Interviewer: The starting design is a 63-residue minibinder against an MD-2-related lipid-recognition domain-containing protein from aphids (Aphididae).

Target: MILFWIILGLLSLSESQKSFLPNLPAGEYRIVYDAVYNCKYSKNNLVEVNLYFSKKSNNMTEVKGNFTLHIPVDDDLNLEVNFSSWSLRGGWVKNSFVQNFDKMCTNLKMLAGKAWSPFVEAFHVPTNKCPIPKGTYTTKGIDVRVVDGNNFPKVFFYGKYKLEMKIKFKNNTLVGCEALEIRVVRPWELPNF

Starting binder: SMTEAMVFYYGPLKFVAENRIKEIEEMEEPSDEEKEELEILKAQLEIIKEELKINQEEFKRQQ

Predicted structure:
């Protein structure tokens, strides 16, 4: 128990010291949402996503658009999330971090966390529960900061990143794919505008 | 759950730390700043690994 408190104290000092050191690669951060788009190799998707970011002010970004489900989003689908870094030399690093989930709807709800209900409500989805039925769901805008209630890491590495979400049948057939590009920036950095 | 979400978000953090460590270790002549960064990254990576291990073990117990 005493050793545990010593370790926590050392972690706290290290974290504090990093906040004051110039040119630290990681630290306190905020997320700038740059783009959301369909993966280019994905065509004729049964899950169609037509979303975009709208900058309402220097401090506010909204997600707008629609998505169309030609099949329900349910737990017979699989979800693959691919995380990529932008390299120092330019271009997406070939080595990426991939996480796979069965029971797509249940796991997507879990990953969305506190953002699930605001998202479902903003798109006028008729249920808060899985499965999400077939249909076209449209929003006039939802503030991206609904995700701030989630338990993200307290520190992250500054840089440019991409998340690619692939929706698949159990036989690995791709039925939808959406890419999200973000920047992790220092809290005092101005948004691009 | 919160534990499951933490496992999801800490994976990318570990991945980025490991990639930057590898990049610096492969340098023939890293600067003094890069050497200091490497030590910070290694310490951060051990913290990330321990947090990830704790949360993965908790997640498995809840299955």
């Amino acid at each position: 128990m005493i050793l545990f408190w010593i370790i926590l104290g050392l972690l706290s000092l290290s974290e504090s010291q990093k906040s004051f050191l110039p040119n630290l690669p990681a630290g306190e951060y905020r997320i700038v949402y740059d783009a959301v788009y369909n993966c280019k190799y994905s065509k004729n998707n049964l899950v169609e996503v037509n979303l975009y970011f709208s900058k309402k002010s220097n401090n506010m970004t909204e997600v707008k658009g629609n998505f169309t489900l030609h099949i329900p989003v349910d737990d017979d689908l699989n979800l693959e999330v691919n995380f990529s870094s932008w390299s120092l030399r330019g271009g997406w690093v070939k080595n990426s971090f991939v996480q796979n989930f069965d029971k797509m709807c249940t796991n997507l709800k879990m990953l969305a966390g506190k953002a699930w209900s605001p998202f479902v409500e903003a798109f006028h989805v008729p249920t808060n529960k899985c499965p999400i039925p077939k249909g076209t769901y449209t929003t006039k805008g939802i503030d991206v900061r609904v995700v701030d209630g989630n338990n993200f890491p307290k520190v992250f590495f500054y840089g440019k990143y991409k998340l690619e979400m692939k929706i698949k049948f159990k036989n690995n057939t791709l039925v939808g794919c959406e890419a999200l590009e973000i920047r992790v920036v220092r809290p005092w950095e101005l948004p691009n505008f | 759950s919160m534990t499951e979400a933490m496992v999801f978000y800490y994976g990318p953090l570990k991945f980025v730390a490991e990639n930057r460590i590898k990049e610096i270790e492969e340098m023939e002549e890293p600067s003094d700043e890069e050497k200091e960064e490497l030590e910070i990254l290694k310490a951060q990576l051990e913290i990330i690994k321990e947090e990830l291990k704790i949360n993965q073990e908790e997640f498995k117990r809840q299955q």

How does it sit?

Designer: Binder helix 1 lays F8, Y9, P12, L13, F15 and V16 across a largely aromatic target surface that includes F83, F97, F101, F152, F156 and F157. Helix 2 reaches target loop residues L24, P25 and F157. Every structure and binding outcome here is computed rather than measured.

Interviewer: How does F8I/L13I in the binder alter recognition?

Designer: Predicted recognition is about the same, so the start remains the current lead. Binder I8 keeps target F101 and L111, loses V81 and gains a backbone hydrogen bond with Q99. Binder I13, still aliphatic, keeps leucine's partners.

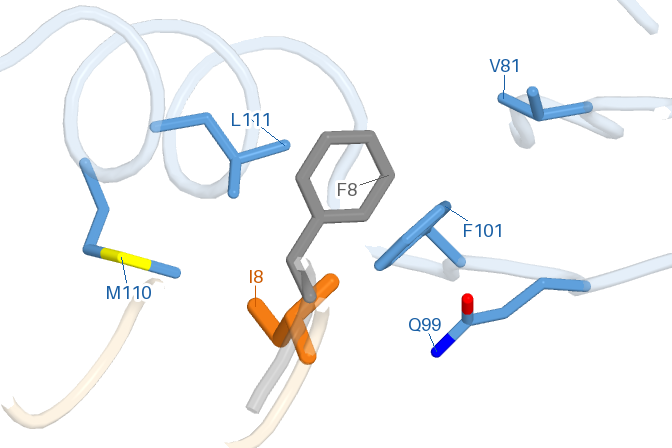
F8I, old side chain gray and new orange, with target V81, Q99, F101 and L111 in blue. Here and below, any dashes link polar atoms that lie close in one sampled model; the discussion ignores those that don't recur across predictions.

Interviewer: Does G11Y/F15W make the binder less effective?

Designer: Yes, it is predicted to. Binder G11 grazes target F97, while binder F15 rests against target F83 and N95 to F97. Two larger residues might crowd that patch, but the mutant cannot be placed reliably.

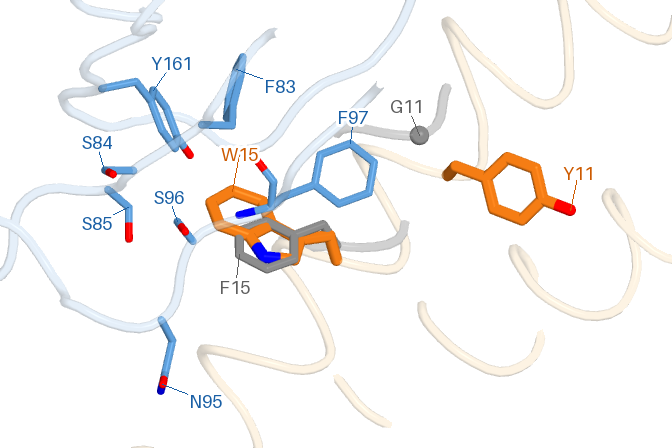
G11Y/F15W with target F83, N95, S96 and F97.

Interviewer: Would F8Y/I47V raise or lower binding?

Designer: Lower it, by prediction. Tyrosine may bring a hydroxyl among hydrophobic target V81, F101 and L111. Binder I47 has no steady target contact, though shortening it could loosen the fold. No dependable pose distinguishes these possibilities.

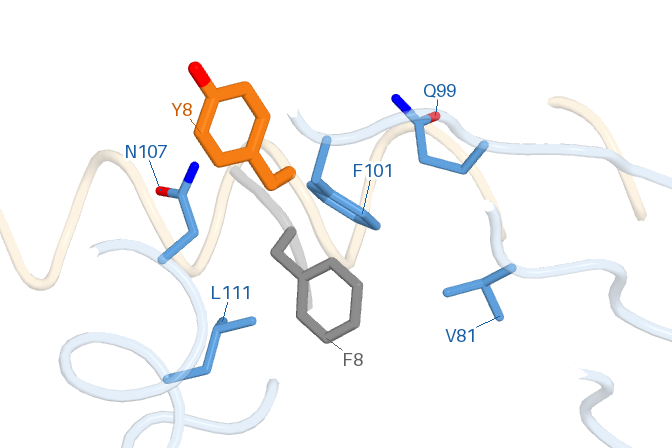
F8Y with target V81, Q99, F101 and L111.

Interviewer: Predict the effect of M2I/F15I on complex formation.

Designer: It is predicted to be disfavoured. Binder M2 has no regular partner, whereas F15I removes a ring from between target F83 and F97. Lost aromatic packing is plausible, though the mutant's position is uncertain.

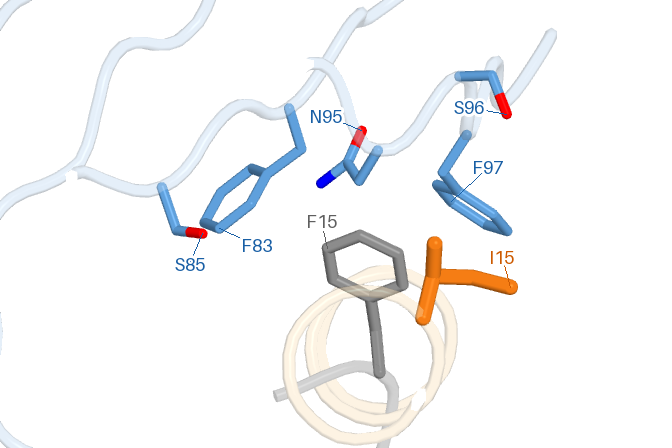
F15I with target F83, N95 and F97.

Interviewer: How does G11N/F15L change recognition?

Designer: Modelled recognition worsens, with no trustworthy pose. Leucine lacks the flat face binder F15 offers target F83 and F97, and asparagine adds a polar group nearby. Either could hurt.

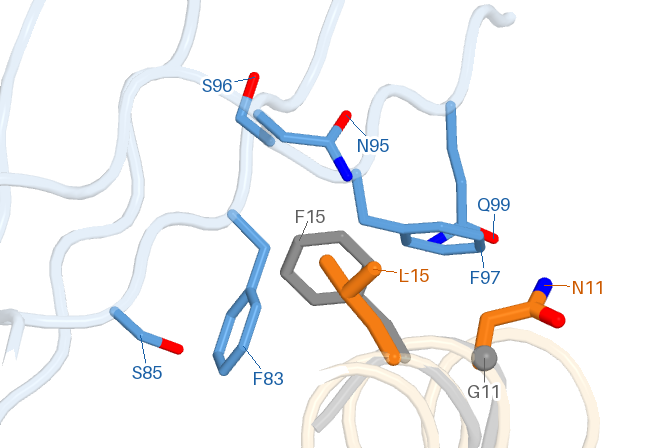
G11N/F15L laid onto the earlier design's pose, with target F83, F97 and Q99.

Interviewer: Is the A5Y/F15L mutant less effective?

Designer: Yes, that is the prediction, and its contacts are unresolved. The binder again loses the F15 ring, while a bulky tyrosine replaces A5, which only brushes target M110.

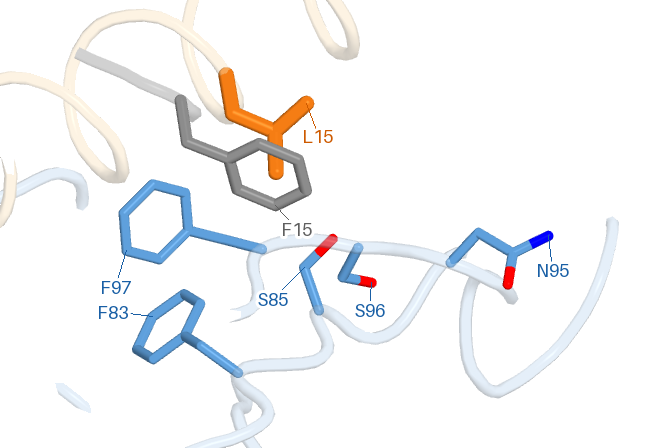
F15L with target F83, S96 and F97.

Interviewer: Should E4L/G11V raise or lower binding relative to the current lead?

Designer: Lower binding is expected. Binder E4 lies against target M110, which leucine might seem to suit, and valine adds a branch near target F97. With no reliable placement, the contacts don't explain the loss.

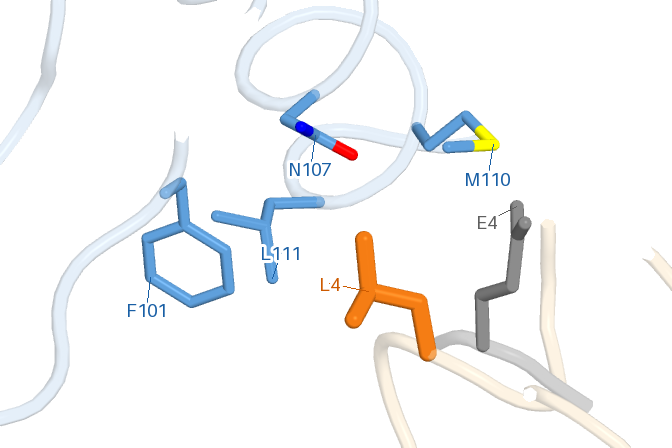
E4L with target F101, N107, M110 and L111.

Interviewer: What does F8W/Y9I do to complex formation?

Designer: It is predicted to disfavour it. Binder Y9 hydrogen-bonds to the target's L111 backbone and meets its F152 and P153. Isoleucine has neither ring nor hydroxyl, and tryptophan may overfill the space at binder position 8, though the new geometry is unclear.

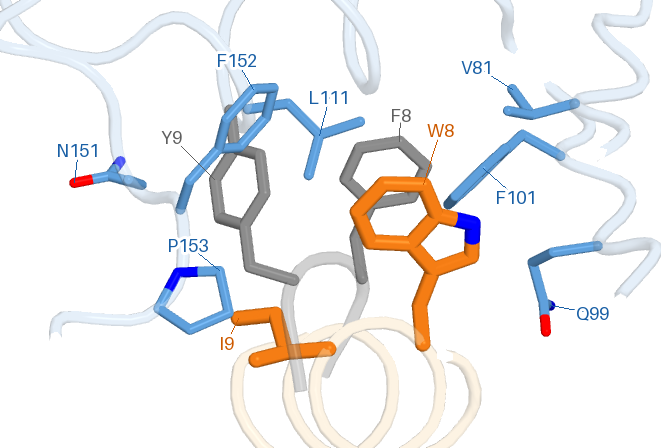
F8W/Y9I with target F101, L111, F152 and P153.

Interviewer: How does F8I/V16M affect recognition?

Designer: Predicted recognition worsens, without a settled pose. Binder V16 nestles among target F83, F157 and Y161. Since F8I is tolerated alongside L13I, the longer methionine is the likelier problem, but no mutant isolates it.

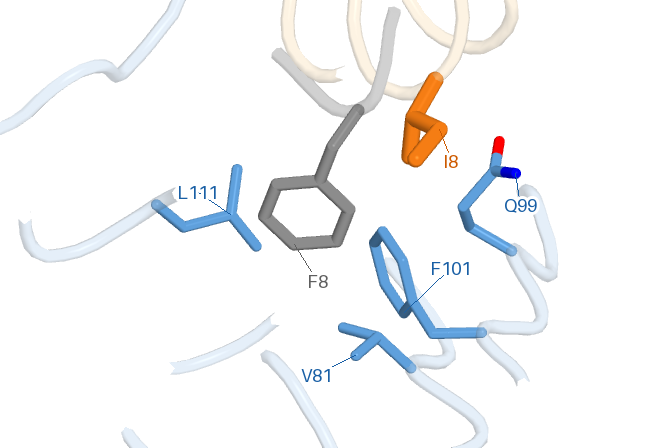
F8I with target V81, Q99, F101 and L111.

Interviewer: Does Y9H/F15R render the binder less effective?

Designer: Yes, according to the prediction. Histidine may fall short of the target's L111 backbone, and arginine brings charge toward its F83 and F97 rings. Both are inferences, since no convincing arrangement emerges.

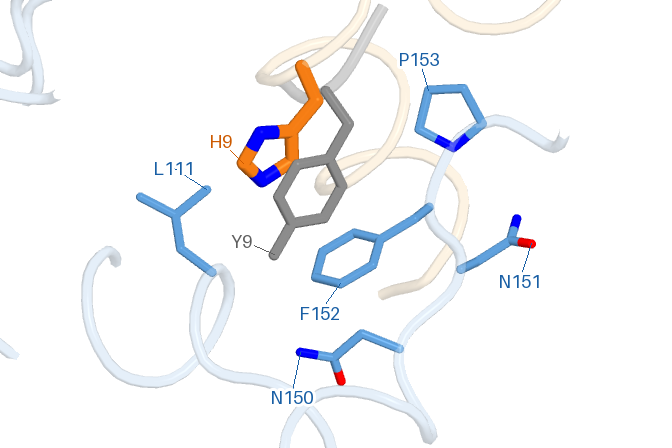
Y9H laid onto the earlier design's pose, with target L111, F152 and P153.

Interviewer: Would P12A/R20M raise or lower binding?

Designer: It is expected to raise it greatly, and this mutant becomes the current lead. Binder A12 keeps proline's partners, target F83, F97 and F156, but restores a backbone amide hydrogen, which may regularise helix 1. Binder R20 has no steady contact, while uncharged M20 lightly touches hydrophobic target P25, L88 and F157. Neither substitution can be credited alone.

Elsewhere, binder S1 and E4 gain backbone hydrogen bonds with target N107 and Q99 respectively, and binder M2 meets target M110. In exchange, binder F8 and Y9 let go of target L111, and binder Y10 leaves target P153.

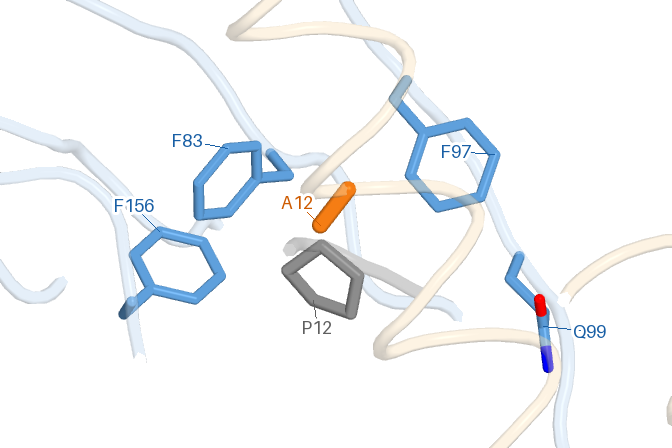
P12A with target F83, F97, Q99 and F156.

Interviewer: Predict how G11Y/L13W affects complex formation.

Designer: It is predicted to be disfavoured relative to the new lead. Yet binder Y11 presses on target F97, W13 adds target A26 and V155 to F156 and F157, and binder I24 reaches target L88. These gains don't explain the loss; touching more need not mean fitting better.

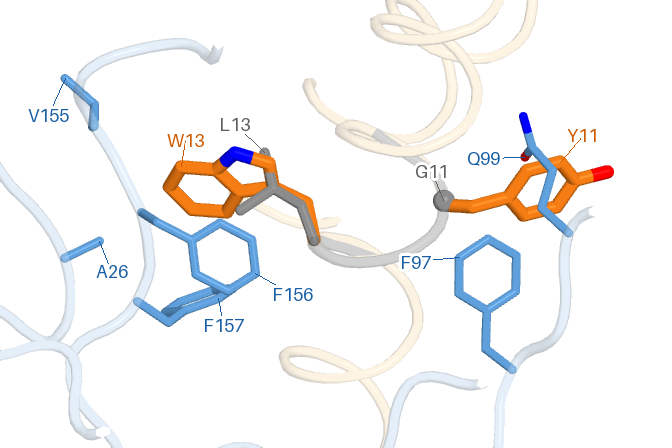
G11Y/L13W with target A26, F97, V155, F156 and F157.

Interviewer: How does F8L/L41A alter recognition?

Designer: Computed recognition is essentially unchanged, and the lead stays. Binder L8 retains target F97, Q99, F101 and F152, losing V81, F83 and the backbone bond with Q99. Binder A41 gives up target P25 and F157, and binder A12 loses target F97. Those contacts appear dispensable here.

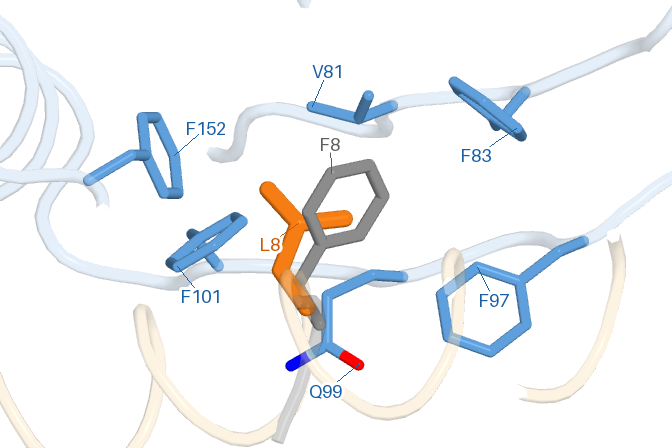
F8L with target V81, F83, F97, F101 and F152.

Interviewer: Does A5R/E23S leave the binder less effective?

Designer: Yes, far less, by prediction. Binder A5 touches target L111; arginine also reaches M110, but brings charge to that hydrophobic pair. Binder S23 still touches target L88, yet loses glutamate's hydrogen bond to that backbone and its contact with target S87. Binder M2 and M6 lose packing too. Either substitution could be responsible.

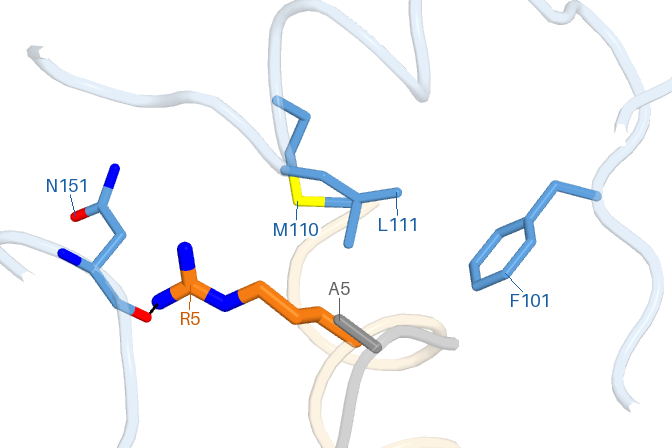
A5R with target F101, M110, L111 and N151.

Interviewer: Would E4G/L41F raise or lower binding?

Designer: Neither; predicted binding is about level, so the lead stands. Binder G4 keeps the backbone bond with target Q99, shedding both packing against target F101 and a like charge near D102, effects that may cancel. Binder F41 keeps leucine's partners, target P25 and F157. Binder M20 gains target L88, while binder E37 loses target P25.

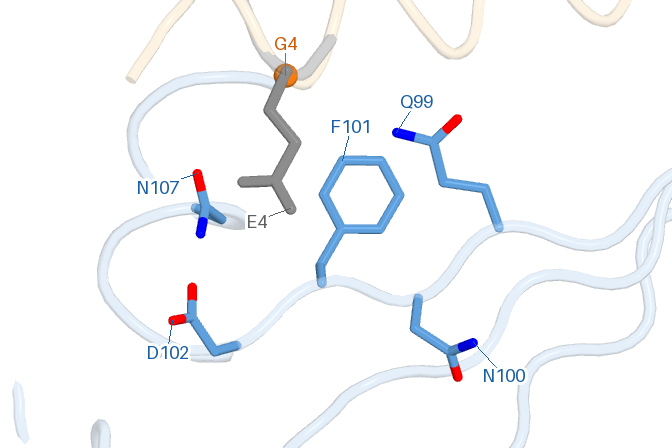
E4G with target Q99, F101, D102 and N107.

Interviewer: What would A5I/Q44M do to complex formation?

Designer: It is predicted to favour it, making this the current lead. Binder I5 extends alanine's contact with target L111 to M110, as arginine does, but without charge. Binder Q44 only skims target P25, A26 and F157, whereas methionine settles against F157. Both plausibly improve hydrophobic packing, though their shares are unknown.

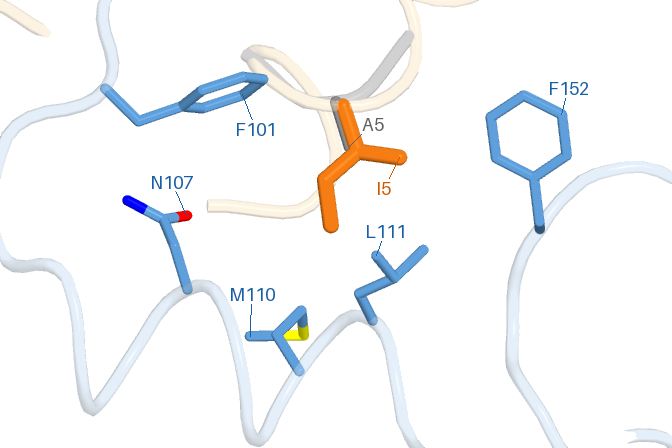
A5I with target F101, M110, L111 and F152.

Interviewer: Which design comes out best overall?

Designer: The one carrying A5I/P12A/R20M/Q44M, predicted to bind far better than the start: SMTEIMVFYYGALKFVAENMIKEIEEMEEPSDEEKEELEILKAMLEIIKEELKINQEEFKRQQ

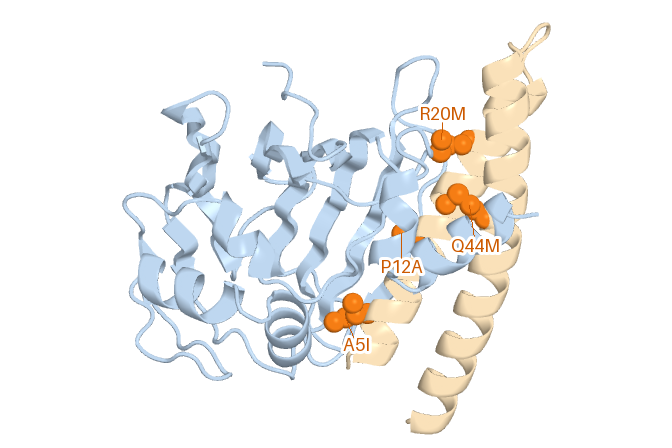
The whole final complex, target pale blue and binder pale orange, with A5I/P12A/R20M/Q44M as orange spheres.

Interviewer: What does this target want from a binder?

Designer: The predictions favour a hydrophobic helix face, carried by binder F8, Y9, A12, L13, F15 and V16, over the target's phenylalanines. They favour alanine over proline at 12 together with methionine at 20, and isoleucine at 5 together with methionine at 44. That isoleucine covers target M110 and L111, and both methionines meet target F157. At the edge, polar binder N19 and E23 hydrogen-bond to target S85 and the L88 backbone.

In the pairings seen, binder position 8 accepts isoleucine or leucine, 13 accepts isoleucine, and 41 is permissive. The predictions favour keeping Y9, G11, F15, V16 and E23, and avoiding larger aromatics at 8 and 13 or arginine at 5. Each preference is inferred from paired substitutions.